# Fitting a nanobody to a DUF551 domain

A tryptophan in a β-strand marks the binding site on this DUF551 domain-containing protein from Enterobacteriaceae. Around it lie leucine, methionine and proline side chains and a loop rich in aspartate. The binder was a 118-residue nanobody (VHH), numbered here sequentially along the chain rather than by an antibody scheme. All structures and binding effects described below were computed, not measured in a laboratory.

Target sequence: MHRGFAHSFLDKQEVVMSNNQLTDERIAEFISGITQYARVYPGTDNGNPFPPSEILAAFVELQERRKNDGWIDFNESAPDKLTPVLVMYSGGEMWAAIWSGEYWDDGLDSDEVRNITHWRPMPPMPDQE

Starting nanobody: QVQLVESGGGLVQPGGSLRLSCVDSRSSFNVFLSNWYRQAPGKERELVAALFRNGRTYYADSVKGRFTISRDNAKNTVYLQMRDLKPEDTAVYYCNLIFQDDPLNSPWGQGTQVTVSS

Computed backbone of the complex, before any changes:
């Protein structure tokens, strides 16, 4: 049984949660460690309520989302209605806009809003120096 | 660094009025989008009002008709006029400005407390 790894893994999860967010480097460490664990202990998915393959898939997905530098594909997900967000036009220009639930309002006087491909939430308040 | 200073909060009775102010200390005139948010204890921060430089405004359904956002560019000040205040409006109110030239550096204020209680 792989009780030792699962216990150590849970201890690391508790520490990481007290820090609010995993770093990109820490995510890569989890991917590497889970991959190595599965290689050392083949067959660990069978009958396991926390299969290493599912845990690995979750971290890989998190890593891929981080690669987009926080930008969200509008075709896959829209922001909450009436929420100011940063947007990326198809030409690569960054701007700010509000999603109405039916259309984008980028605050310009043009009747036609340029094609918006990605969005992200407004940046949080920066730490004090 | 740009610093925003909110003011005008306080304790008020239900049905009362307050006007919040948010001053941009850097004297920047290039604000493209001005926002007021609020956060009540135990709740997520929510947009209250937004104002584009072209004059278009957006309001949360819960404050529509009672709150008015405005900006005085000569004073680098964004206002939130709140009327007919309700206990549900109790929160810390935050100002956020988005500059046309640098949207990723969108400063926030430290917040001003509004308490509506009889």
């Amino acid at each position: 049984m792989h009780r030792g790894f699962a216990h150590s893994f849970l201890d690391k999860q508790e520490v990481v949660m007290s820090n609010n967010q995993l770093t990109d480097e820490r995510i890569a460490e989890f991917i590497s460690g889970i991959t190595q664990y599965a290689r050392v202990y083949p067959g660990t998915d069978n009958g396991n309520p926390f299969p290493p393959s599912e845990i690995l898939a979750a971290f890989v997905e998190l890593q891929e989302r981080r690669k987009n530098d926080g930008w969200i594909d509008f075709n896959e997900s829209a922001p909450d209605k009436l929420t100011p967000v940063l947007v990326m036009y198809s030409g690569g220009e960054m701007w700010a806009a509000i999603w109405s639930g039916e259309y984008w309002d980028d605050g310009l006087d043009s009747d036609e809003v340029r094609n918006i491909t990605h969005w992200r939430p407004m940046p949080p308040m920066p730490d004090q120096e | 660094q740009v610093q925003l200073v909110e003011s005008g909060g306080g304790l008020v009775q239900p049905g009362g009025s307050l006007r919040l102010s948010c001053v941009d200390s850097r004297s920047s005139f290039n604000v493209f989008l001005s926002n007021w948010y609020r956060q009540a204890p135990g709740k997520e921060r929510e947009l209250v009002a937004a104002l584009f430089r072209n004059g278009r405004t957006y309001y949360a359904d819960s404050v529509k008709g009672r709150f008015t956002i405005s900006r005085d560019n000569a004073k680098n000040t964004v206002y939130l006029q709140m009327r007919d205040l309700k206990p549900e409006d109790t929160a810390v109110y935050y100002c956020n400005l988005i500059f046309q030239d640098d949207p990723l550096n969108s400063p926030w204020g430290q917040g001003t407390q509004v308490t509506v209680s009889s």

In the starting model, F32 of the binder's CDR1 lay against target W95, A96 and the loop from D106 to L108, while binder L33, N35 and L47 met target P84. CDR2 residues F52, N54, R56 and Y58 engaged the acidic loop. CDR3 reached target L86, M94, W95, A96 and M122, and framework W108 rested on target M125.

Each trial altered the best design so far, called the reference, and was compared with it. Replacements always refer to the binder.

## Trial 1: D101E

With D101E, the modelled interaction was essentially unchanged. This CDR3 position made no lasting contact with the target as either aspartate or glutamate. The replacement kept the negative charge and added a methylene group, which apparently brought no partner within reach. The starting design remained the reference.

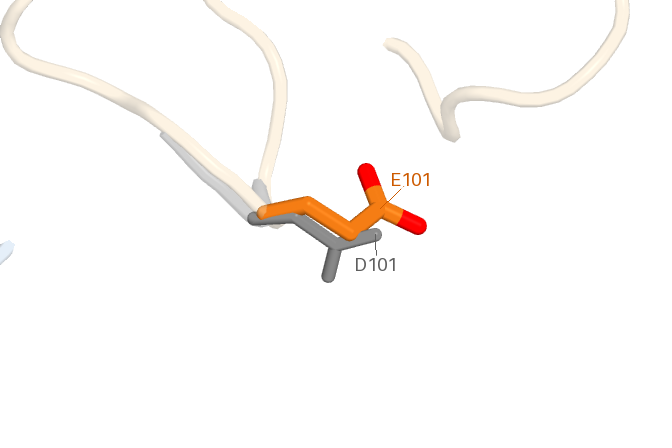
Binder replacement D101E, with the old side chain in gray and the new in orange; target residues, blue in these close-ups, are too distant to appear here. Throughout, dashed lines are the polar contacts of just the one model drawn; some don't hold up in repeat predictions, and the text doesn't count them.

## Trial 2: Y58F

The Y58F variant was predicted to bind more weakly and was set aside. In the reference, this CDR2 tyrosine lay against target L82, I98 and D105 and formed a hydrogen bond with D105. The variant could not be placed reliably on the target. Phenylalanine retains the ring but lacks the hydroxyl, so the result suggests that the bond to the aspartate mattered and that aromatic packing alone could not replace it.

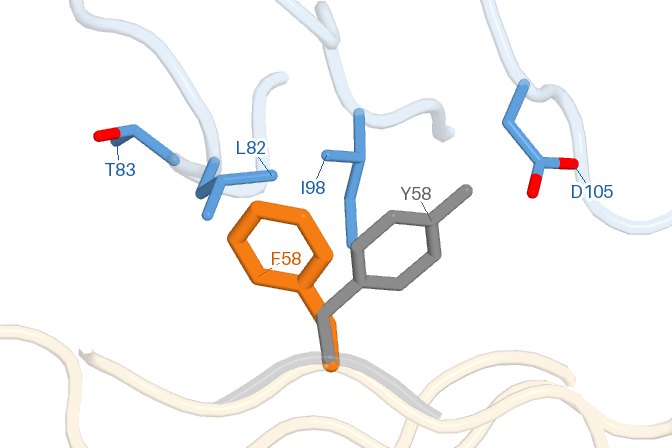
Y58F overlaid on the reference pose, with target L82, T83, I98 and D105.

## Trial 3: R56Y

R56Y gave a poorer predicted binder, and arginine was retained. This CDR2 side chain had formed a salt bridge with target D105, and the residue also made a hydrogen bond to the backbone of target L108. The tyrosine variant had no dependable binding geometry. Tyrosine can donate a hydrogen bond, but it is neutral and comparatively rigid, and so probably could not stand in for a flexible cation beside an acidic loop.

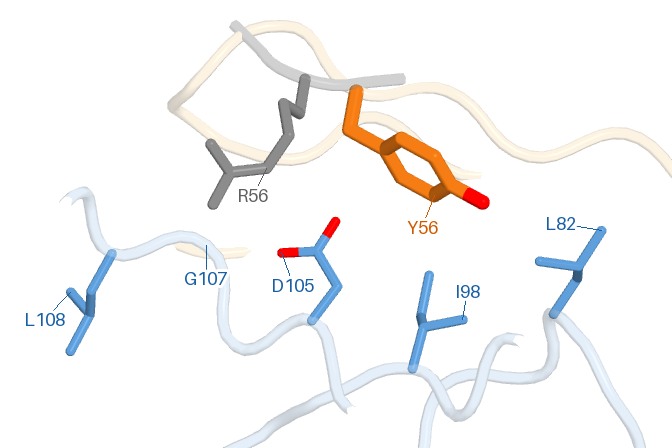
R56Y beside target L82, I98, D105, G107 and L108.

## Trial 4: L33G + N35L + Y59H + L104R

The modelled interface deteriorated sharply with L33G + N35L + Y59H + L104R, and none was kept. Binder L33 and N35 had touched target P84, Y59 in CDR2 had only grazed target L82, and L104 in CDR3 had rested on target L86 and M94. No trustworthy pose emerged for the variant. Glycine removed a side chain from the proline contact, and arginine brought charge to a nonpolar patch. Either could have been costly, but simultaneous changes do not reveal which was responsible.

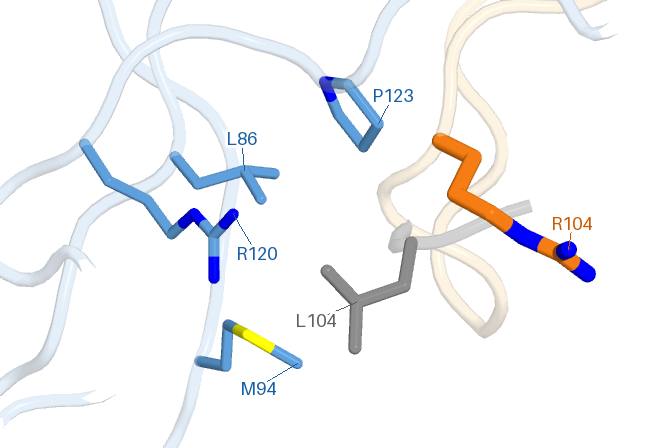
L104R, one of this trial's replacements, near target L86, M94, R120 and P123.

## Trial 5: R56E

R56E was inferior by the score and left the reference unchanged. It put a carboxylate where the binder's arginine had paired with target D105, and the position of the nanobody became uncertain. Repulsion from the acidic loop is plausible. Because neutral tyrosine had also fared worse, however, the simplest explanation covering both variants is loss of the salt bridge.

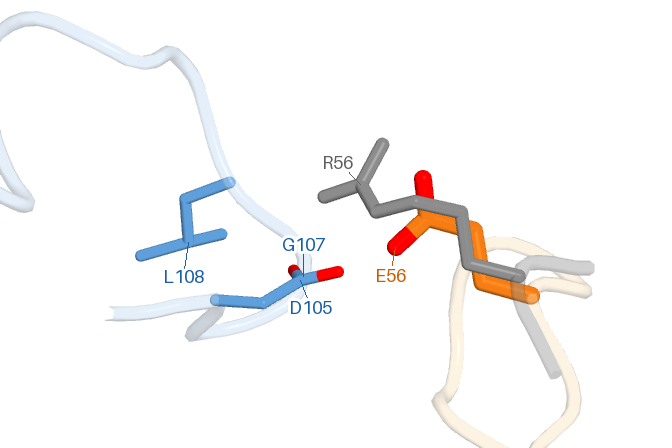
R56E next to target D105, G107 and L108.

## Trial 6: F32L + A50V + F52H + L104M

Together, F32L + A50V + F52H + L104M made the modelled interaction weaker, and the set was discarded. Binder F32 and F52 had both pressed against target D106 and G107, with F52 also covering target I98 and D105. Binder A50 had lightly brushed target P84 and I98, and L104 had met target L86 and M94. The variant shrank one ring to an aliphatic group, made the other more polar, enlarged the alanine and exchanged a branched chain for a flexible one. Its pose was too uncertain to show what each change did.

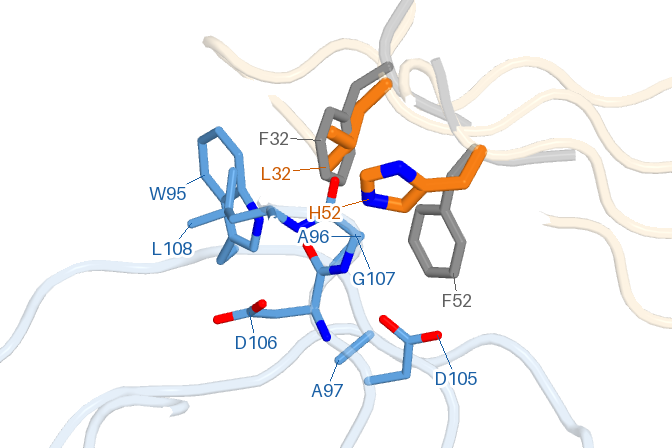
F52H and F32L superimposed on the reference pose, with target W95 to A97 and D105 to L108.

## Trial 7: F32L

F32L alone was predicted to bind much more tightly and became the reference. Leucine kept the contacts with target W95 and A96 but gave up those that phenylalanine had made with D106, G107 and L108. Elsewhere, binder L33 reached target A96, N54 settled against target D109, and L104 reached target R120. Binder R56 lost its hydrogen bond to the target L108 backbone.

The smaller side chain may have relieved crowding between strand and loop, allowing its neighbours to seat better. A residue that touches more of the target is therefore not necessarily a better fit. The result also implies that the loss in trial 6 came from the other replacements, alone or in combination with this one.

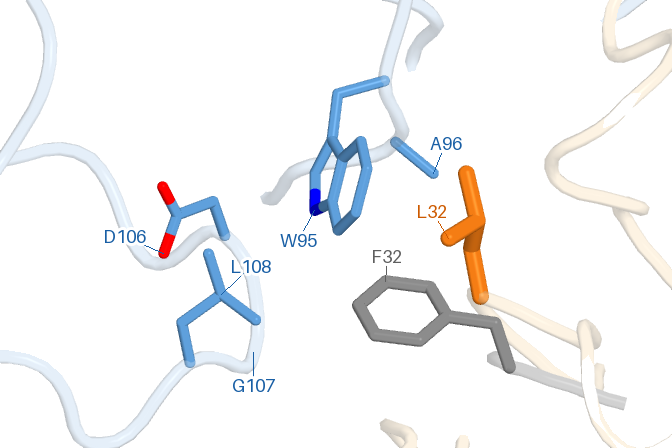
F32L beside target W95, A96, D106, G107 and L108.

## Trial 8: L33I + N35R + N54L + P103R

L33I + N35R + N54L + P103R produced a far poorer predicted binder, so the F32L design stayed in place. Binder N54 had formed hydrogen bonds with target D109 and the backbone of G107, which a leucine side chain cannot do. The arginines replaced residues facing nonpolar groups, target P84 for position 35 and target L86 for position 103. Isoleucine moved the branch point of a side chain lying on target P84 and A96. Any of these might have contributed, and the model offered no reliable arrangement from which to judge.

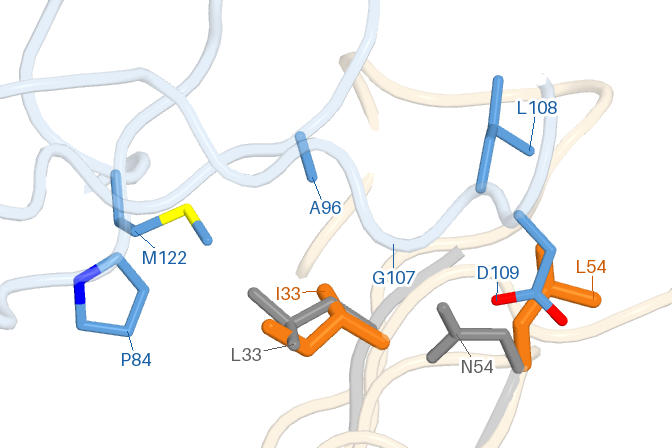
N54L and L33I laid over the reference pose, with target P84, A96, G107, L108, D109 and M122.

## Trial 9: L33F + F52W + R53N + Y58E

The variant L33F + F52W + R53N + Y58E was greatly inferior by the score and was dropped. Larger rings were introduced at position 33, against target P84 and A96, and at position 52, against target A97, I98 and the acidic loop. Binder R53, which had lain on target W95, was shortened. Y58E removed the ring and hydroxyl together and placed a negative charge near target D105. The complex was not predicted with confidence, so crowding and repulsion remain possibilities, although the outcome agreed with the earlier sensitivity of Y58.

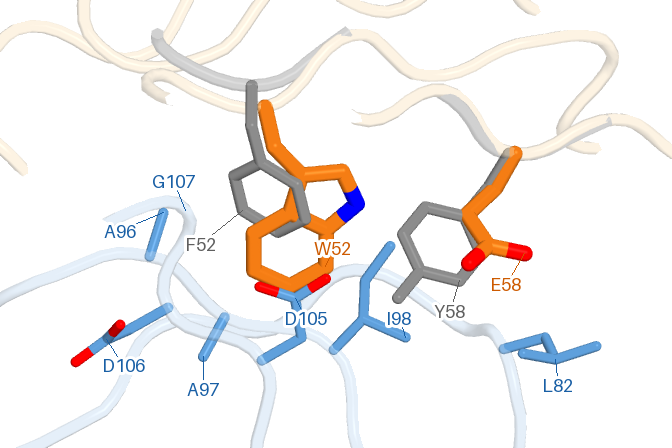
F52W and Y58E overlaid on the reference pose, with target L82, A96 to I98 and D105 to G107.

## Trial 10: D101E

On the F32L background, D101E scored about level with the reference and was not adopted. Neither acidic side chain engaged the target steadily. Binder I98 picked up a contact with target L86, but this brought no clear predicted benefit.

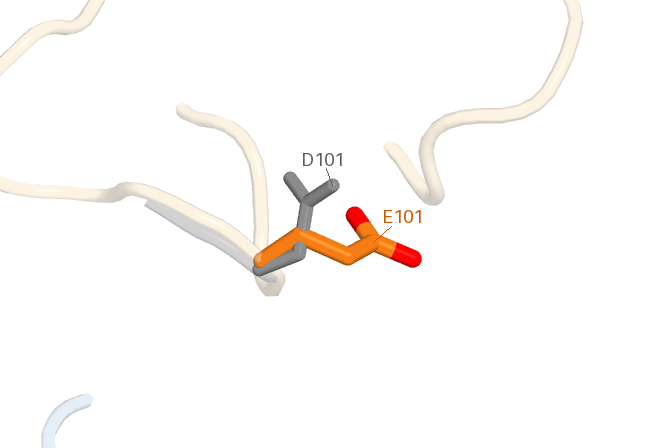
D101E, with no target residue near enough to be shown.

## Trial 11: P103A

With P103A the modelled interaction became weaker, and proline was kept. Both residues touched target L86, so the contacts alone did not explain the difference. Alanine offers less nonpolar surface and leaves the CDR3 backbone freer, and either effect could have loosened the fit.

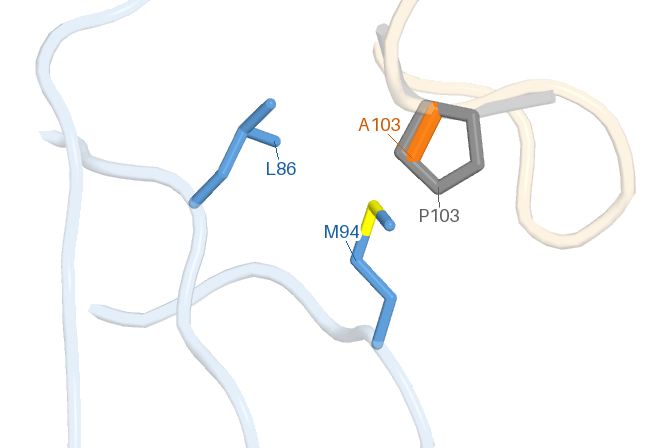
P103A near target L86 and M94.

## Trial 12: P103Y

P103Y was predicted to bind far more weakly and was also rejected. Proline had sat against target L86, whereas the tyrosine variant had no well-defined pose. Taken with the alanine result, this suggests that the position is sensitive to size and shape: a methyl group may be too little, and a rigid, polar-tipped ring difficult to accommodate.

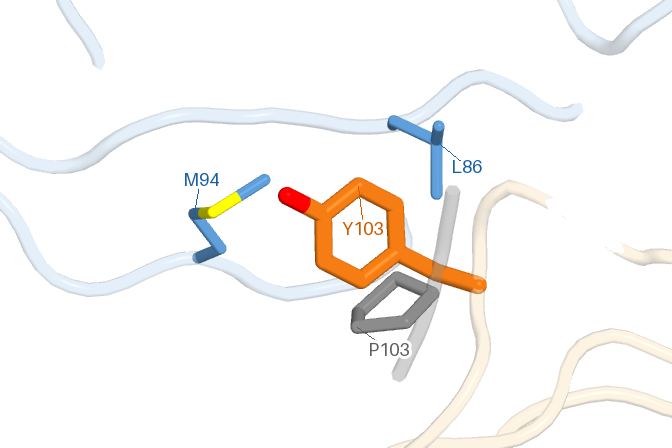
P103Y near target L86 and M94.

## Trial 13: T57A + Q100R + P103L + S106T

The modelled interface improved with T57A + Q100R + P103L + S106T, and all were carried into a new reference. At binder position 103, leucine lay against target M94 and W95, where proline had touched L86. Binder R100 kept the contact that glutamine had made with target W95, and T106 just reached target M122 and P123. Position 57 in CDR2 had no consistent contact before or after. Binder L47 gained target L82, while the contacts of binder L33 with target A96, F52 with A97 and N54 with G107 fell away, although N54 kept its hydrogen bonds.

Leucine is a natural partner for methionine and tryptophan, and arginine can lie favorably along an indole ring. Both are plausible contributors, but neither was tested alone. The trial did show that proline was not indispensable at position 103.

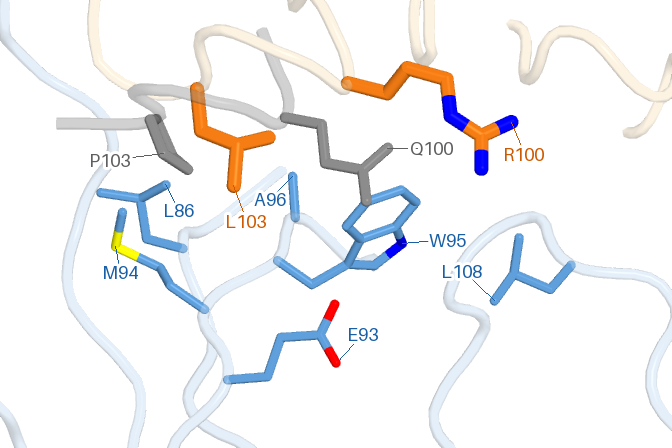
P103L and Q100R among target L86, E93, M94, W95, A96 and L108.

## Trial 14: L33F + N54W + L103R + L104S

L33F + N54W + L103R + L104S weakened the modelled interaction greatly, and the reference stood. Binder L103 and L104 had both covered target M94, with L103 also on W95, and these became charged and small polar residues respectively. Tryptophan displaced the compact asparagine bonded to target G107 and D109, and phenylalanine added bulk against target P84. The variant could not be positioned with any certainty. Lost nonpolar packing and disrupted hydrogen bonds are reasonable suspects, but their shares could not be separated.

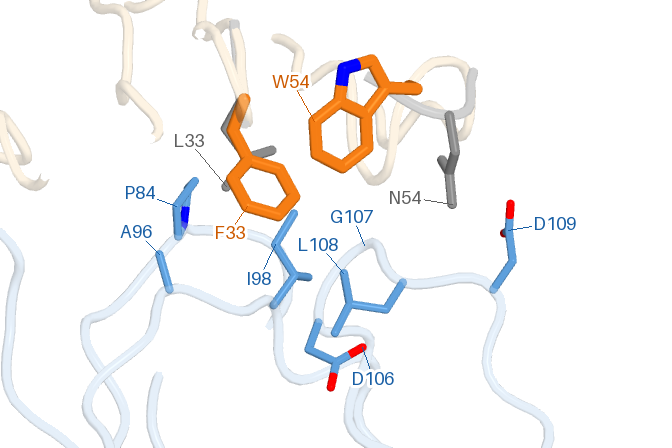
N54W and L33F superimposed on the reference pose, with target P84, A96, I98 and D106 to D109.

## Trial 15: F99Y

F99Y made no appreciable difference to predicted binding and was not retained. Neither ring at this CDR3 position stayed in contact with the target. A hydroxyl had seemed valuable at binder position 58, where an aspartate could accept its hydrogen bond, but here it had no evident partner on the target.

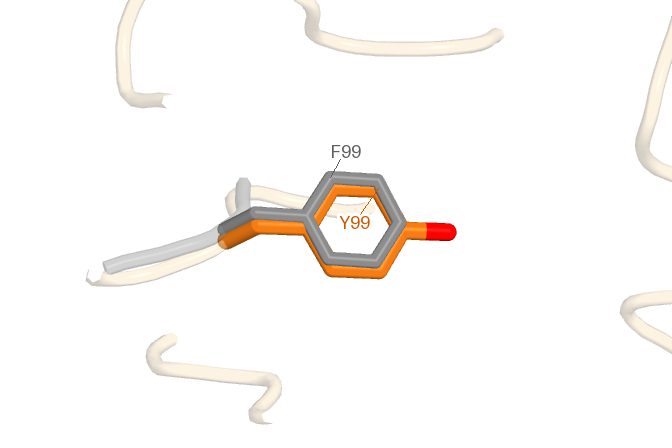
F99Y, with no target residue close enough to be drawn.

## Trial 16: D101E

Introduced into the trial 13 design, D101E was inferior by the score, and aspartate stayed. Position 101 again made no persistent contact with the target. Binder L47 lost target L82, while binder N35, F52 and N54 regained packing with target P84, A97 and G107 respectively. These shifts did not readily explain the loss. A replacement that was neutral on earlier backgrounds need not remain so once its neighbours in the loop have changed.

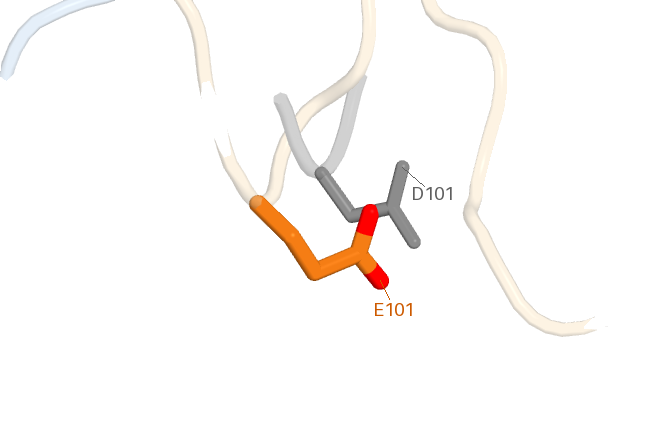
D101E in the trial 13 design, with no target residue within drawing range.

## Trial 17: L32R + D101E + L103P + T106S

L32R + D101E + L103P + T106S gave a much poorer predicted binder and was not carried forward. The nanobody shifted on the target. Binder R32 still touched target W95 but lost A96, P103 kept target M94 but lost W95, and S106 no longer brushed target M122 and P123. E101 remained out of contact. Binder L47 left target L82, while binder L33, F52 and N54 recovered packing with target A96, A97 and G107 respectively.

Thinner coverage of the strand around target W95 may have mattered. However, D101E had already been unfavorable on this background, and the loss could not be assigned to any one replacement.

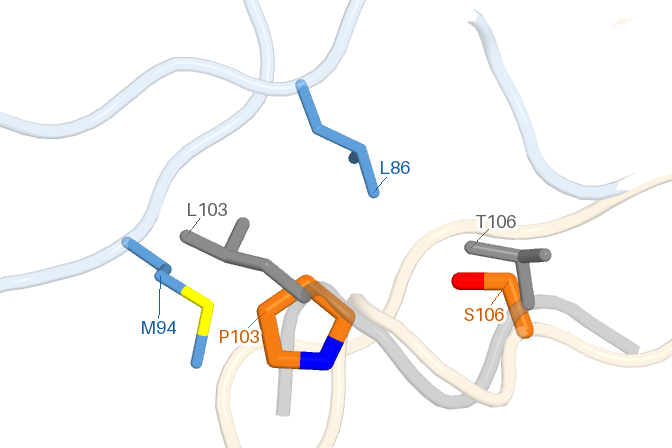
L103P and T106S, with the reference binder laid onto the new pose, near target L86 and M94.

## The resulting design

The best design was that of trial 13, which carried F32L + T57A + Q100R + P103L + S106T. It was predicted to bind far more tightly than the starting nanobody, although its interface was modelled with only moderate confidence.

Final nanobody: QVQLVESGGGLVQPGGSLRLSCVDSRSSFNVLLSNWYRQAPGKERELVAALFRNGRAYYADSVKGRFTISRDNAKNTVYLQMRDLKPEDTAVYYCNLIFRDDLLNTPWGQGTQVTVSS

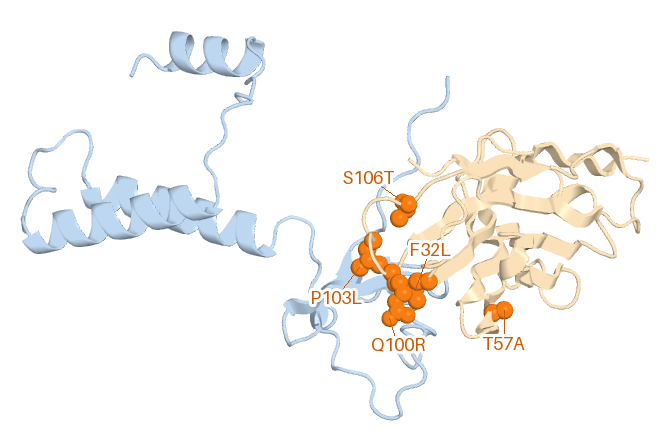
The final complex, with the target in pale blue, the binder in pale orange and the side chains that differ from the start as orange spheres.

## What the target wants from a binder

On the strand from target M94 to A96, the predictions favored medium-sized aliphatic side chains. The clearest evidence was at binder position 32, where leucine was much better than phenylalanine. The best model also placed L103 on target M94 and W95, L104 on M94 and R100 on W95, although their individual contributions were not established. Alanine and tyrosine were both poorer than proline at position 103.

At the acidic loop, the predictions favored keeping the polar groups of CDR2: a positive charge at binder position 56 and a tyrosine hydroxyl at 58, both directed at target D105. Binder N54, bonded to target G107 and D109, and F52, lying on target I98 and the loop, were also retained, but had been challenged only in combinations. Further support came from binder L33, L47 and I98 around target P84, and from framework R45, Y94 and W108 on target M125, with Y94 bonded to target Q128.

The predictions argued against removing the partners of target D105 and, less directly, against adding large rings at binder positions 33, 52 and 54 or arginine at 32, 35, 103 and 104. Conservative replacements at positions 99 and 101, which did not engage the target, offered no predicted gain.